Scientist: The target is ribosome hibernation promoting factor from Planctomycetota: MELKITGRHLEITPAINDYASRKCARFDRYFDRIQSIEVVIDKLGQSFEVEVIVDVEHHDSFIAKAKDEDLYACIDSVSDKIERQLTDHKEKLRNRKHVK

The starting binder is a nanobody, numbered sequentially along its chain: QVQLVESGGGLVQAGGSLRLSCAASGRTSDIIWMGWFRQAQGKEREFVATIARRIDLTYYTNSVKGRFTISRDDATNTVYLQMNSLKPEDTAIYYCAAVGDLTPEGRMSVSQVLYWGQGTQVTVSS

Here is the predicted structure of the unmutated complex.
């Protein structure tokens, strides 16, 4: 699984890289066919925008964005959105066997 | 059900090296981190090192940094702990452990452990 963290208008410090990487490591818990993860962090004046793009095998990418003045809250929000999308997708695959 | 099987423990002189292995089998989908605890006689289990299952991210307790290296082989679901420059204070039972999450400080906590290995004894003589 490939992970890329990119900063726009800010330096990705070791602390930022570590926090984002640890959040992304959890995505595998919710869906096990992830091929790559890209995190783009942009500083927009006094706020941050974080986008996460998760590529999975044989499916369109899962994408989430969040904006917040607190970068770590922004990463948390995007991470939660991705986890929910992965969980919902996993449930859809299970439920195909139960469709009447 | 997941089984963790350690190997590689033994007796070594101070300054020597050992390599521990931990192979995971079964359904590993809830495992995000694998790593090691150790327990010296009369002491609590303490965190040693951990590695993420699918990305290159490792953490170590301070007392082993620069001496121990954790690595993995994705094809075999196996984690290795290379222990160099061993000291008598490294003597302990070493337990393989698997968790789904780390503490904020980047450590495995005993309360978070999903699966334990049986332990392997490492003895470092002076």
């Amino acid at each position: 699984m490939e992970l890329k963290i990119t900063g726009r208008h800010l330096e990705i410090t070791p602390a930022i890289n570590d926090y984002a990487s640890r959040k992304c490591a959890r995505f595998d818990r919710y869906f096990d066919r992830i091929q790559s993860i890209e995190v783009v962090i942009d500083k927009l004046g006094q706020s941050f925008e974080v986008e996460v793009i998760v590529d999975v095998e044989h499916h369109d990418s899962f994408i989430a964005k969040a904006k917040d003045e607190d970068l770590y809250a922004c990463i948390d929000s995007v991470s939660d959105k991705i986890e929910r999308q992965l969980t919902d997708h996993k449930e859809k695959l299970r439920n195909r066997k139960h469709v009447k | 059900q997941v089984q963790l099987v350690e190997s590689g423990g033994g007796l070594v002189q101070a300054g020597g090296s050992l390599r521990l292995s931990c192979a995971a089998s079964g359904r590993t989908s809830d495992i995000i981190w694998m790593g090691w605890f150790r327990q010296a006689q009369g002491k609590e289990r303490e965190f040693v090192a951990t590695i993420a299952r699918r990305i290159d991210l490792t953490y170590y307790t301070n007392s082993v940094k620069g001496r121990f290296t954790i690595s993995r082989d994705d094809a075999t679901n196996t984690v290795y702990l290379q222990m160099n420059s061993l000291k008598p204070e490294d003597t302990a039972i070493y337990y393989c452990a698997a968790v789904g999450d780390l503490t904020p400080e980047g450590r495995m906590s005993v309360s978070q452990v999903l699966y334990w290995g049986q332990g392997t004894q490492v003895t470092v003589s002076s």

Where do they meet?

Colleague: Mainly along a target helix bearing Asp18, Arg22, Ala25, Arg26, Asp28 and Arg29, with Met1, Leu3 and Ile34 nearby. Every structure and outcome here is a computational estimate, not a measurement. Each variant is compared with the parent, the best design so far, which changes only when I say so.

Scientist: What's the verdict on glutamate in place of the binder's Ile32, Tyr59 and Leu102, with aspartate in place of Thr103? On the target, Ile32 packs against Ala25, Asp28 and Arg29, Tyr59 hydrogen-bonds to Asp18, Leu102 grazes Arg22, and Thr103 makes a backbone hydrogen bond to Arg22.

Colleague: Unfavorable: much weaker predicted binding, with no reliable pose. The new acids may be repelled by target Asp18 and Asp28.

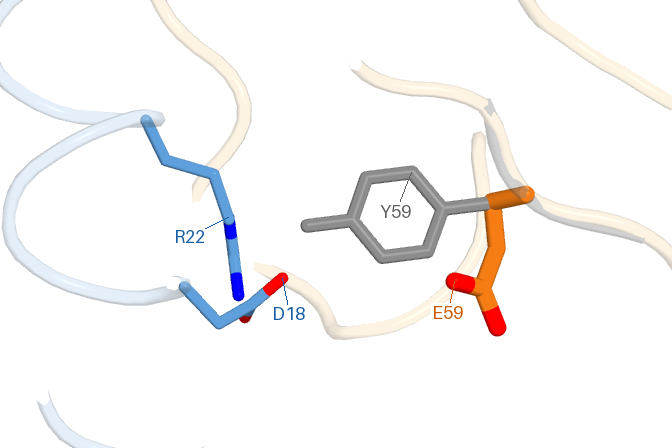
Glutamate in place of Tyr59 by target Asp18 and Arg22, with old side chains gray, new ones orange and target residues blue. The close-ups each come from a single predicted structure, whose polar contacts are dashed; the text follows the consensus of the predictions, so the two can differ.

Scientist: Can I safely order arginine in place of Ser29, serine in place of Gly100 and isoleucine in place of Leu102? The originals only brush the target's arginines.

Colleague: Yes, predicted binding holds steady. Ile102 packs against target Arg22, but the new arginine sits near the like-charged target Lys90, perhaps offsetting that. The parent stays.

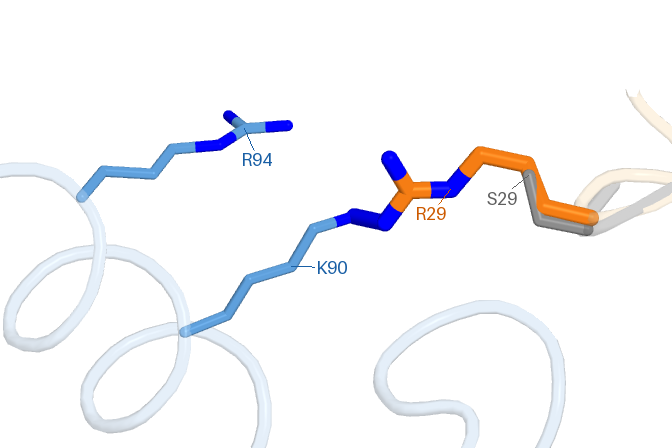
Arginine in place of Ser29, with target Lys90 and Arg94.

Scientist: Does lysine in place of Arg53, with serine in place of Arg54 and Leu102, strengthen binding? Both arginines form salt bridges with target Asp28, and Arg54 also contacts target Met1 and the Ile34 backbone.

Colleague: No, predicted binding gets far weaker and the pose is uncertain. Serine is probably too short to bridge those sites as Arg54 does.

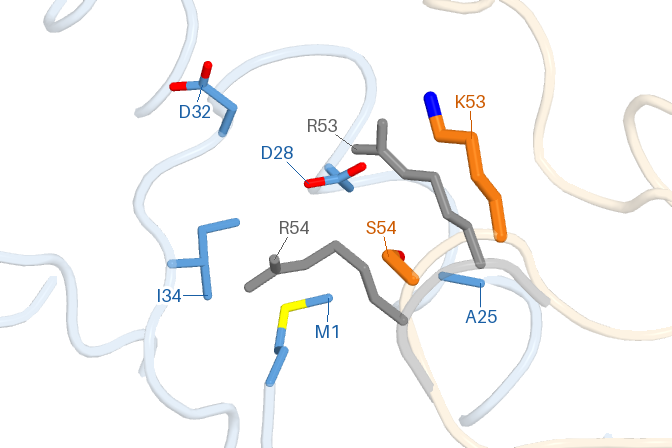
Serine in place of Arg54 and lysine in place of Arg53, near target Met1, Asp28 and Ile34.

Scientist: What does methionine in place of Gly106 do to the complex? That CDR3 glycine hardly reaches target Arg22.

Colleague: It strengthens it greatly in the prediction, giving a new parent. Met106 packs against target Asp18 and Arg22, probably filling space glycine leaves empty. Arg22 also changes partners, giving up contacts with binder Leu57, Tyr59 and Thr103 for a salt bridge with Asp101 and a backbone hydrogen bond with Leu102.

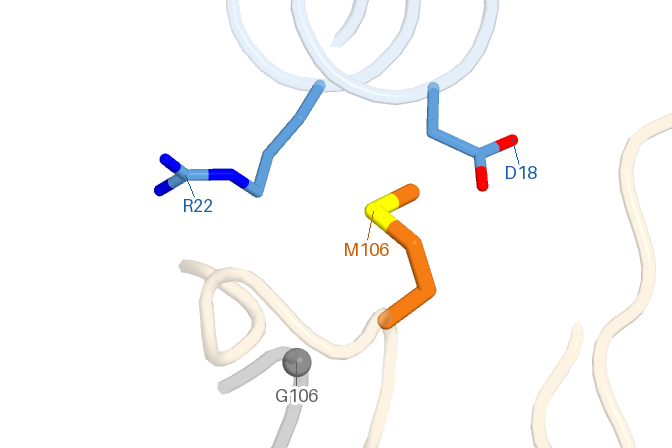
Methionine in place of Gly106, with target Asp18 and Arg22.

Scientist: Is a variant with threonine in place of Ile31, phenylalanine in place of Trp33, alanine in place of Val99 and serine in place of Gly100 predicted to bind more strongly? Trp33 rests on target Ala25, Gly100 skims target Arg26, and the others make no lasting contact.

Colleague: Yes, it appears to, and it becomes the parent. Phe33 packs against target Arg22 and Ala25, while Ser100 makes a backbone hydrogen bond to target Arg26 and lies against Arg29. Binder Ser29 and Asp30 now engage that Arg29 too. Fuller coverage of the arginines may explain the gain, but no replacement can be credited alone.

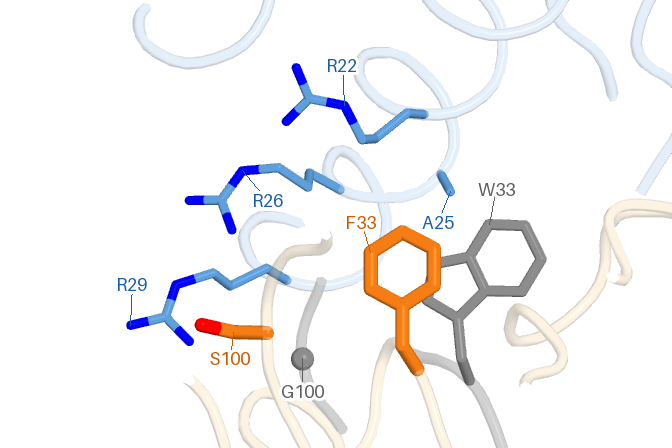
Phenylalanine in place of Trp33 and serine in place of Gly100, with target Arg22, Ala25, Arg26 and Arg29.

Scientist: Are lysine in place of Arg53, serine in place of Leu57 and arginine in place of Asp101 tolerated? On the target, Arg53 pairs with Asp28, Leu57 touches Ser21, and Asp101 bridges Arg22 and Arg26.

Colleague: No, predicted affinity falls sharply, and no dependable pose emerges. A positive charge between two target arginines is a likely cause.

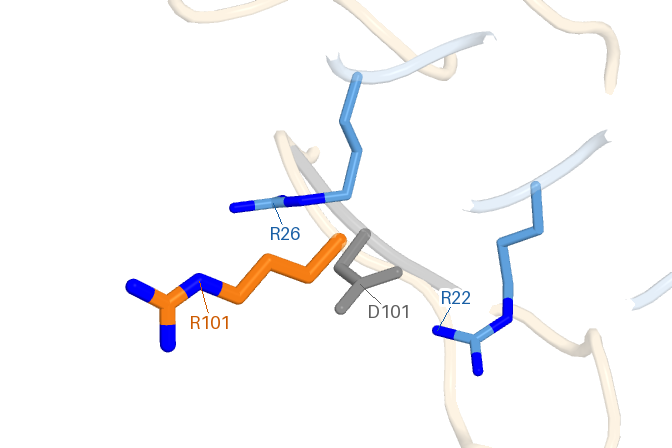
Arginine in place of Asp101, with target Arg22 and Arg26.

Scientist: What's the verdict on valine in place of Ile32, lysine in place of Arg54 and histidine in place of Leu102? These contact the target around Ala25, Asp28 and Arg22, respectively.

Colleague: Unfavorable: far weaker modelled binding, without a settled pose. Valine offers less packing surface, and lysine keeps the charge but lacks arginine's spread of hydrogen-bond donors. Either could matter.

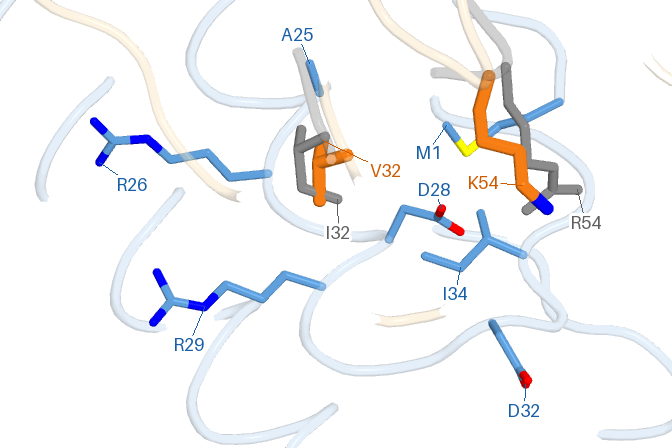
Lysine in place of Arg54 and valine in place of Ile32, near target Ala25, Asp28, Arg29 and Ile34.

Scientist: Can I order aspartate in place of Glu105 without losing binding? Glu105 has no stable target contact.

Colleague: No, binding is expected to drop. Aspartate makes no stable contact either, and although packing shifts around binder Arg54 and Ile55, the contacts don't explain the loss.

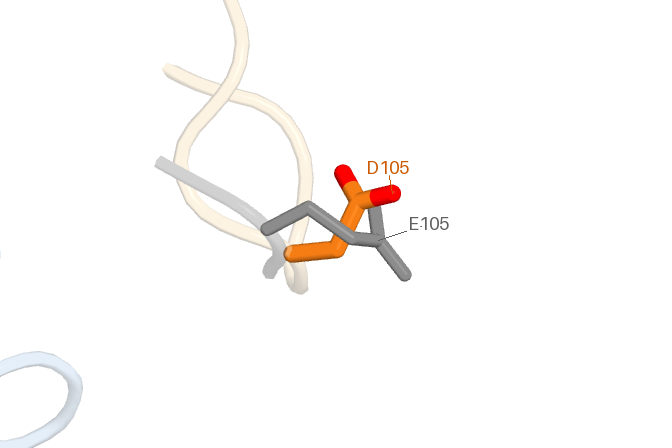
Aspartate in place of Glu105, with no target residue close enough to draw.

Scientist: Do valine in place of Ala99, glycine in place of Glu105, threonine in place of Ser109 and alanine in place of Val110 strengthen binding? None of the originals consistently touches the target.

Colleague: No, predicted binding gets much weaker, and the placement is unreliable. These residues may support CDR3's shape, though that is only an inference.

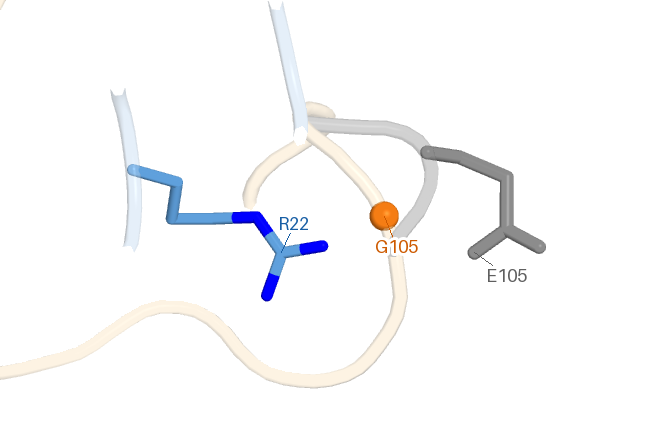
Glycine in place of Glu105, with target Arg22.

Scientist: What do leucine in place of both Ser29 and Ile32, and phenylalanine in place of Tyr59, do to the complex? Ser29 and Ile32 contact target Arg29, and Tyr59 hydrogen-bonds to target Asp18.

Colleague: They weaken it greatly in the model, leaving the pose unresolved. Phenylalanine lacks tyrosine's hydroxyl, and the differently shaped leucines may fit the helix poorly.

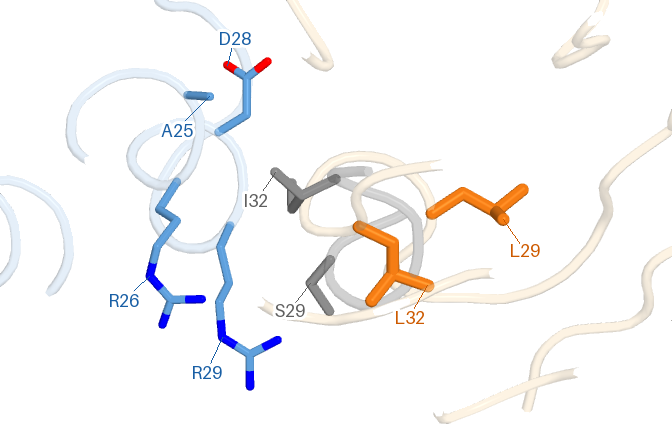
Leucine in place of Ile32 and Ser29, near target Ala25, Asp28 and Arg29.

Scientist: Is a variant with alanine in place of Ser100, leucine in place of Asp101 and histidine in place of Leu102 predicted to bind more strongly? That stretch holds target Arg22 and Arg26 through salt bridges and backbone hydrogen bonds.

Colleague: No, it appears to bind far more weakly, with no trustworthy pose. Leucine cannot form Asp101's salt bridges, which probably contributes.

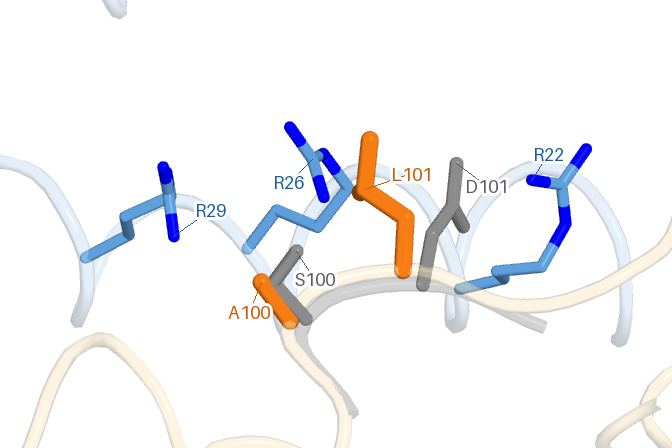
Leucine in place of Asp101 and alanine in place of Ser100, with target Arg22, Arg26 and Arg29.

Scientist: Is aspartate in place of Thr103 tolerated on its own? The threonine now only grazes target Arg22.

Colleague: Yes, with predicted affinity essentially unchanged, so the parent stays. Aspartate also just grazes Arg22, apparently too loosely for its charge to help.

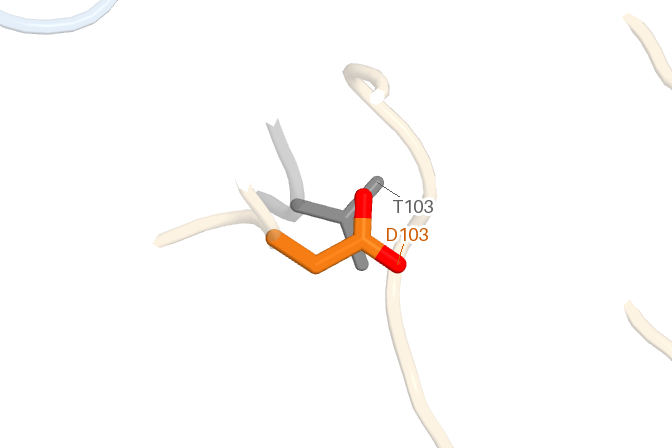
Aspartate in place of Thr103, with no target residue close enough to draw.

Scientist: What's the verdict on valine in place of Ile32, lysine in place of Asp56, glycine in place of Thr103 and proline in place of Met106? Ile32 and Met106 pack against the target helix, while the others contribute little or no contact.

Colleague: Unfavorable: much weaker predicted binding. Val32 keeps target Arg29 but loses Ala25 and Asp28, and Pro106 makes no lasting contact. Gly103 gains a backbone hydrogen bond to target Arg22, but binder Asp101 and Leu102 lose their bonds to it. The variant seems to undo what methionine brought.

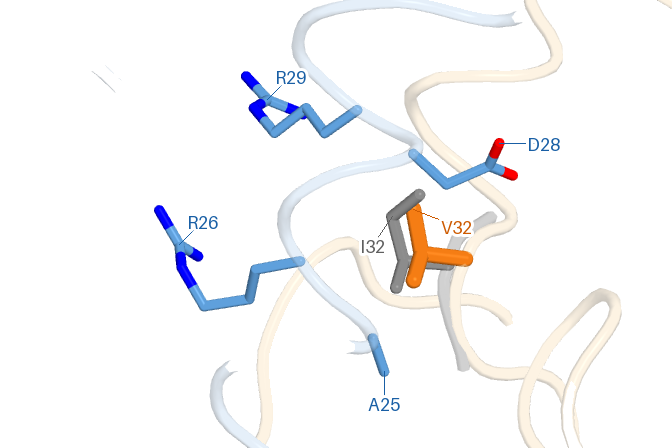
Valine in place of Ile32, with target Ala25, Asp28 and Arg29.

Scientist: Can I safely order just glutamine in place of Asp101, which pairs with target Arg22 and Arg26?

Colleague: No, predicted binding drops steeply. Glutamine still packs against Arg26, but the salt bridges vanish. With nothing else replaced, this suggests the negative charge itself matters.

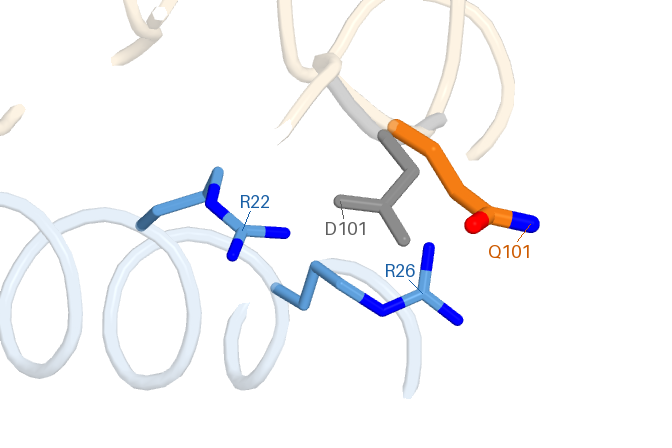
Glutamine in place of Asp101, with target Arg22 and Arg26.

Scientist: Does proline in place of Phe33 and Arg54, with glutamate in place of Arg53 and serine in place of Tyr59, strengthen binding? On the target, Phe33 covers Arg22 and Ala25, the arginines pair with Asp28, and Tyr59 meets Asp18.

Colleague: No, modelled binding gets far weaker, with no convincing pose. Target Asp28 would face an acid instead of positive partners, and prolines may distort the loops.

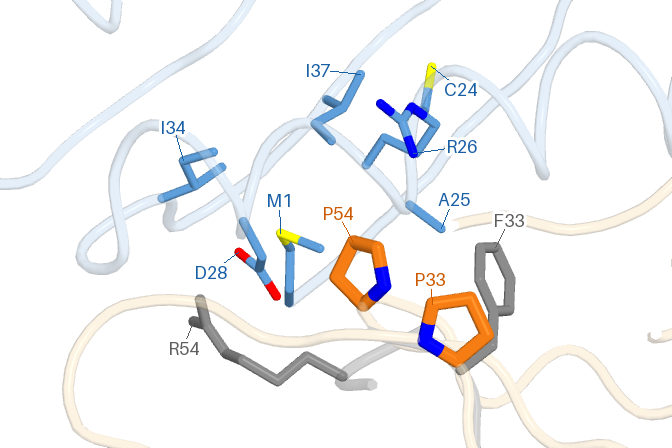
Proline in place of Arg54 and Phe33, near target Met1, Ala25, Asp28 and Ile34.

Scientist: What does glutamine in place of Leu102 do to the complex? The leucine's contact is a backbone hydrogen bond to target Arg22.

Colleague: It weakens it, by prediction. Glutamine keeps that bond and adds packing against Arg22, so the contacts don't account for the decline.

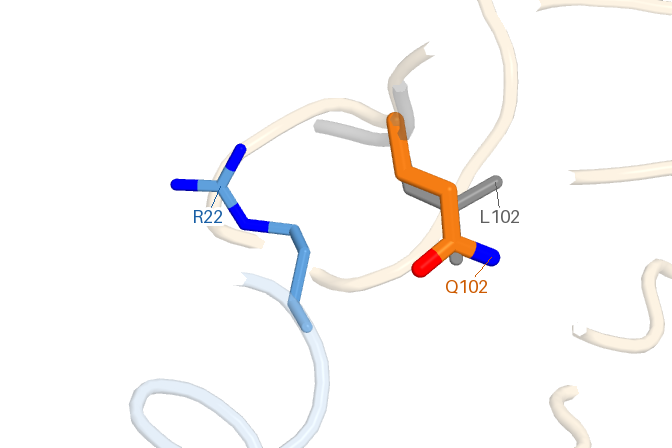
Glutamine in place of Leu102, with target Arg22.

Scientist: Is a variant with phenylalanine in place of Asp30, histidine in place of Arg54, threonine in place of Ile55 and arginine in place of Tyr59 predicted to bind more strongly? On the target, Asp30 pairs with Arg29, Arg54 with Asp28 and Tyr59 with Asp18, while Ile55 covers Met1, Leu3 and Ala25.

Colleague: No, it appears far weaker, and its pose is undetermined. Removing charge pairs while putting polar threonine on a hydrophobic patch plausibly costs too much.

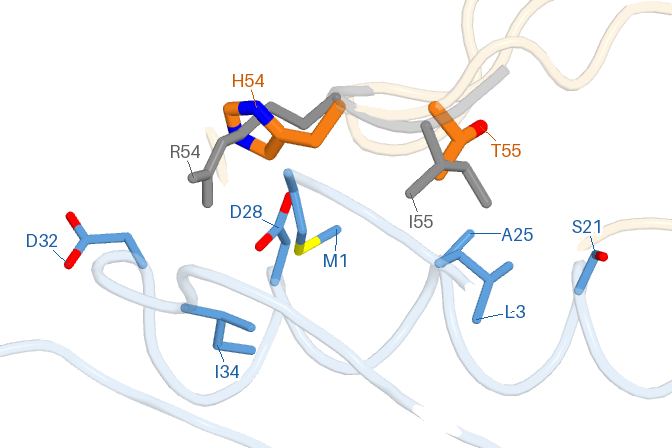
Threonine in place of Ile55 and histidine in place of Arg54, near target Met1, Leu3, Ala25 and Asp28.

Scientist: Are tryptophan in place of Ile32, valine in place of Ala52 and phenylalanine in place of Ile55 tolerated? Both isoleucines pack against target Ala25, which Ala52 brushes.

Colleague: No, much of the predicted affinity is lost, with no clear pose. All are larger, so they probably crowd the helix around Ala25.

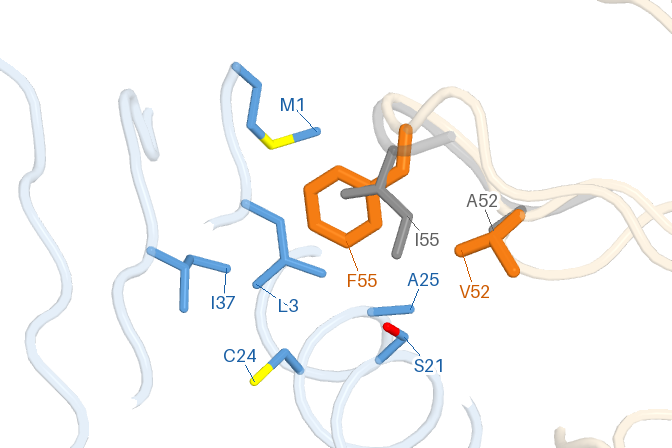
Phenylalanine in place of Ile55 and valine in place of Ala52, near target Met1, Leu3, Cys24 and Ala25.

Scientist: What's the verdict on tyrosine in place of Arg53, lysine in place of Asp56 and aspartate in place of Thr103? Arg53 forms a salt bridge with target Asp28, Asp56 has no lasting contact, and Thr103 skims target Arg22.

Colleague: Favorable: stronger predicted binding, so this becomes the parent. Tyr53 packs against target Asp28, and binder Arg54 adds packing there while keeping its salt bridge, which may make Arg53's charge dispensable. Lys56 makes no lasting contact. Asp103 alone is neutral, which points toward the other replacements without separating them.

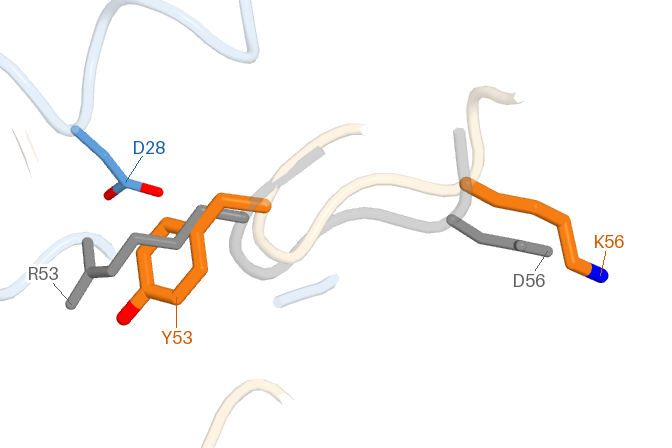
Tyrosine in place of Arg53 and lysine in place of Asp56, with target Asp28.

Scientist: Which design is best overall?

Colleague: That one, with a confidently modelled interface and far stronger predicted binding than the start. It carries Thr31, Phe33, Tyr53, Lys56, Ala99, Ser100, Asp103 and Met106: QVQLVESGGGLVQAGGSLRLSCAASGRTSDTIFMGWFRQAQGKEREFVATIAYRIKLTYYTNSVKGRFTISRDDATNTVYLQMNSLKPEDTAIYYCAAASDLDPEMRMSVSQVLYWGQGTQVTVSS

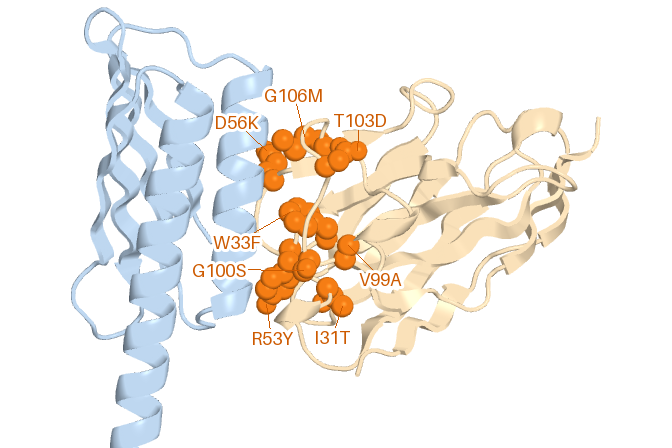
The final complex, with the target pale blue, the binder pale orange and side chains that differ from the start as orange spheres.

Scientist: So what does this target want from a binder?

Colleague: The predictions favor partners for its helix arginines: an acid at binder position 101 between target Arg22 and Arg26, backbone hydrogen bonds from Ser100 and Leu102, and Ser29 and Asp30 beside target Arg29. They also favor methionine at 106, lying over target Asp18, Tyr19 and Arg22. Single replacements support Asp101 and Met106 most directly.

From combined replacements, they appear to favor snug hydrophobic side chains around target Ala25, namely Ile32, Phe33 and Ile55, and Arg54 reaching target Asp28 and the Ile34 backbone, with tyrosine acceptable at 53. They argue against removing the charge at 101, crowding Ala25, putting glutamine at 102, or assuming that a residue without target contacts, such as Glu105, is free to change.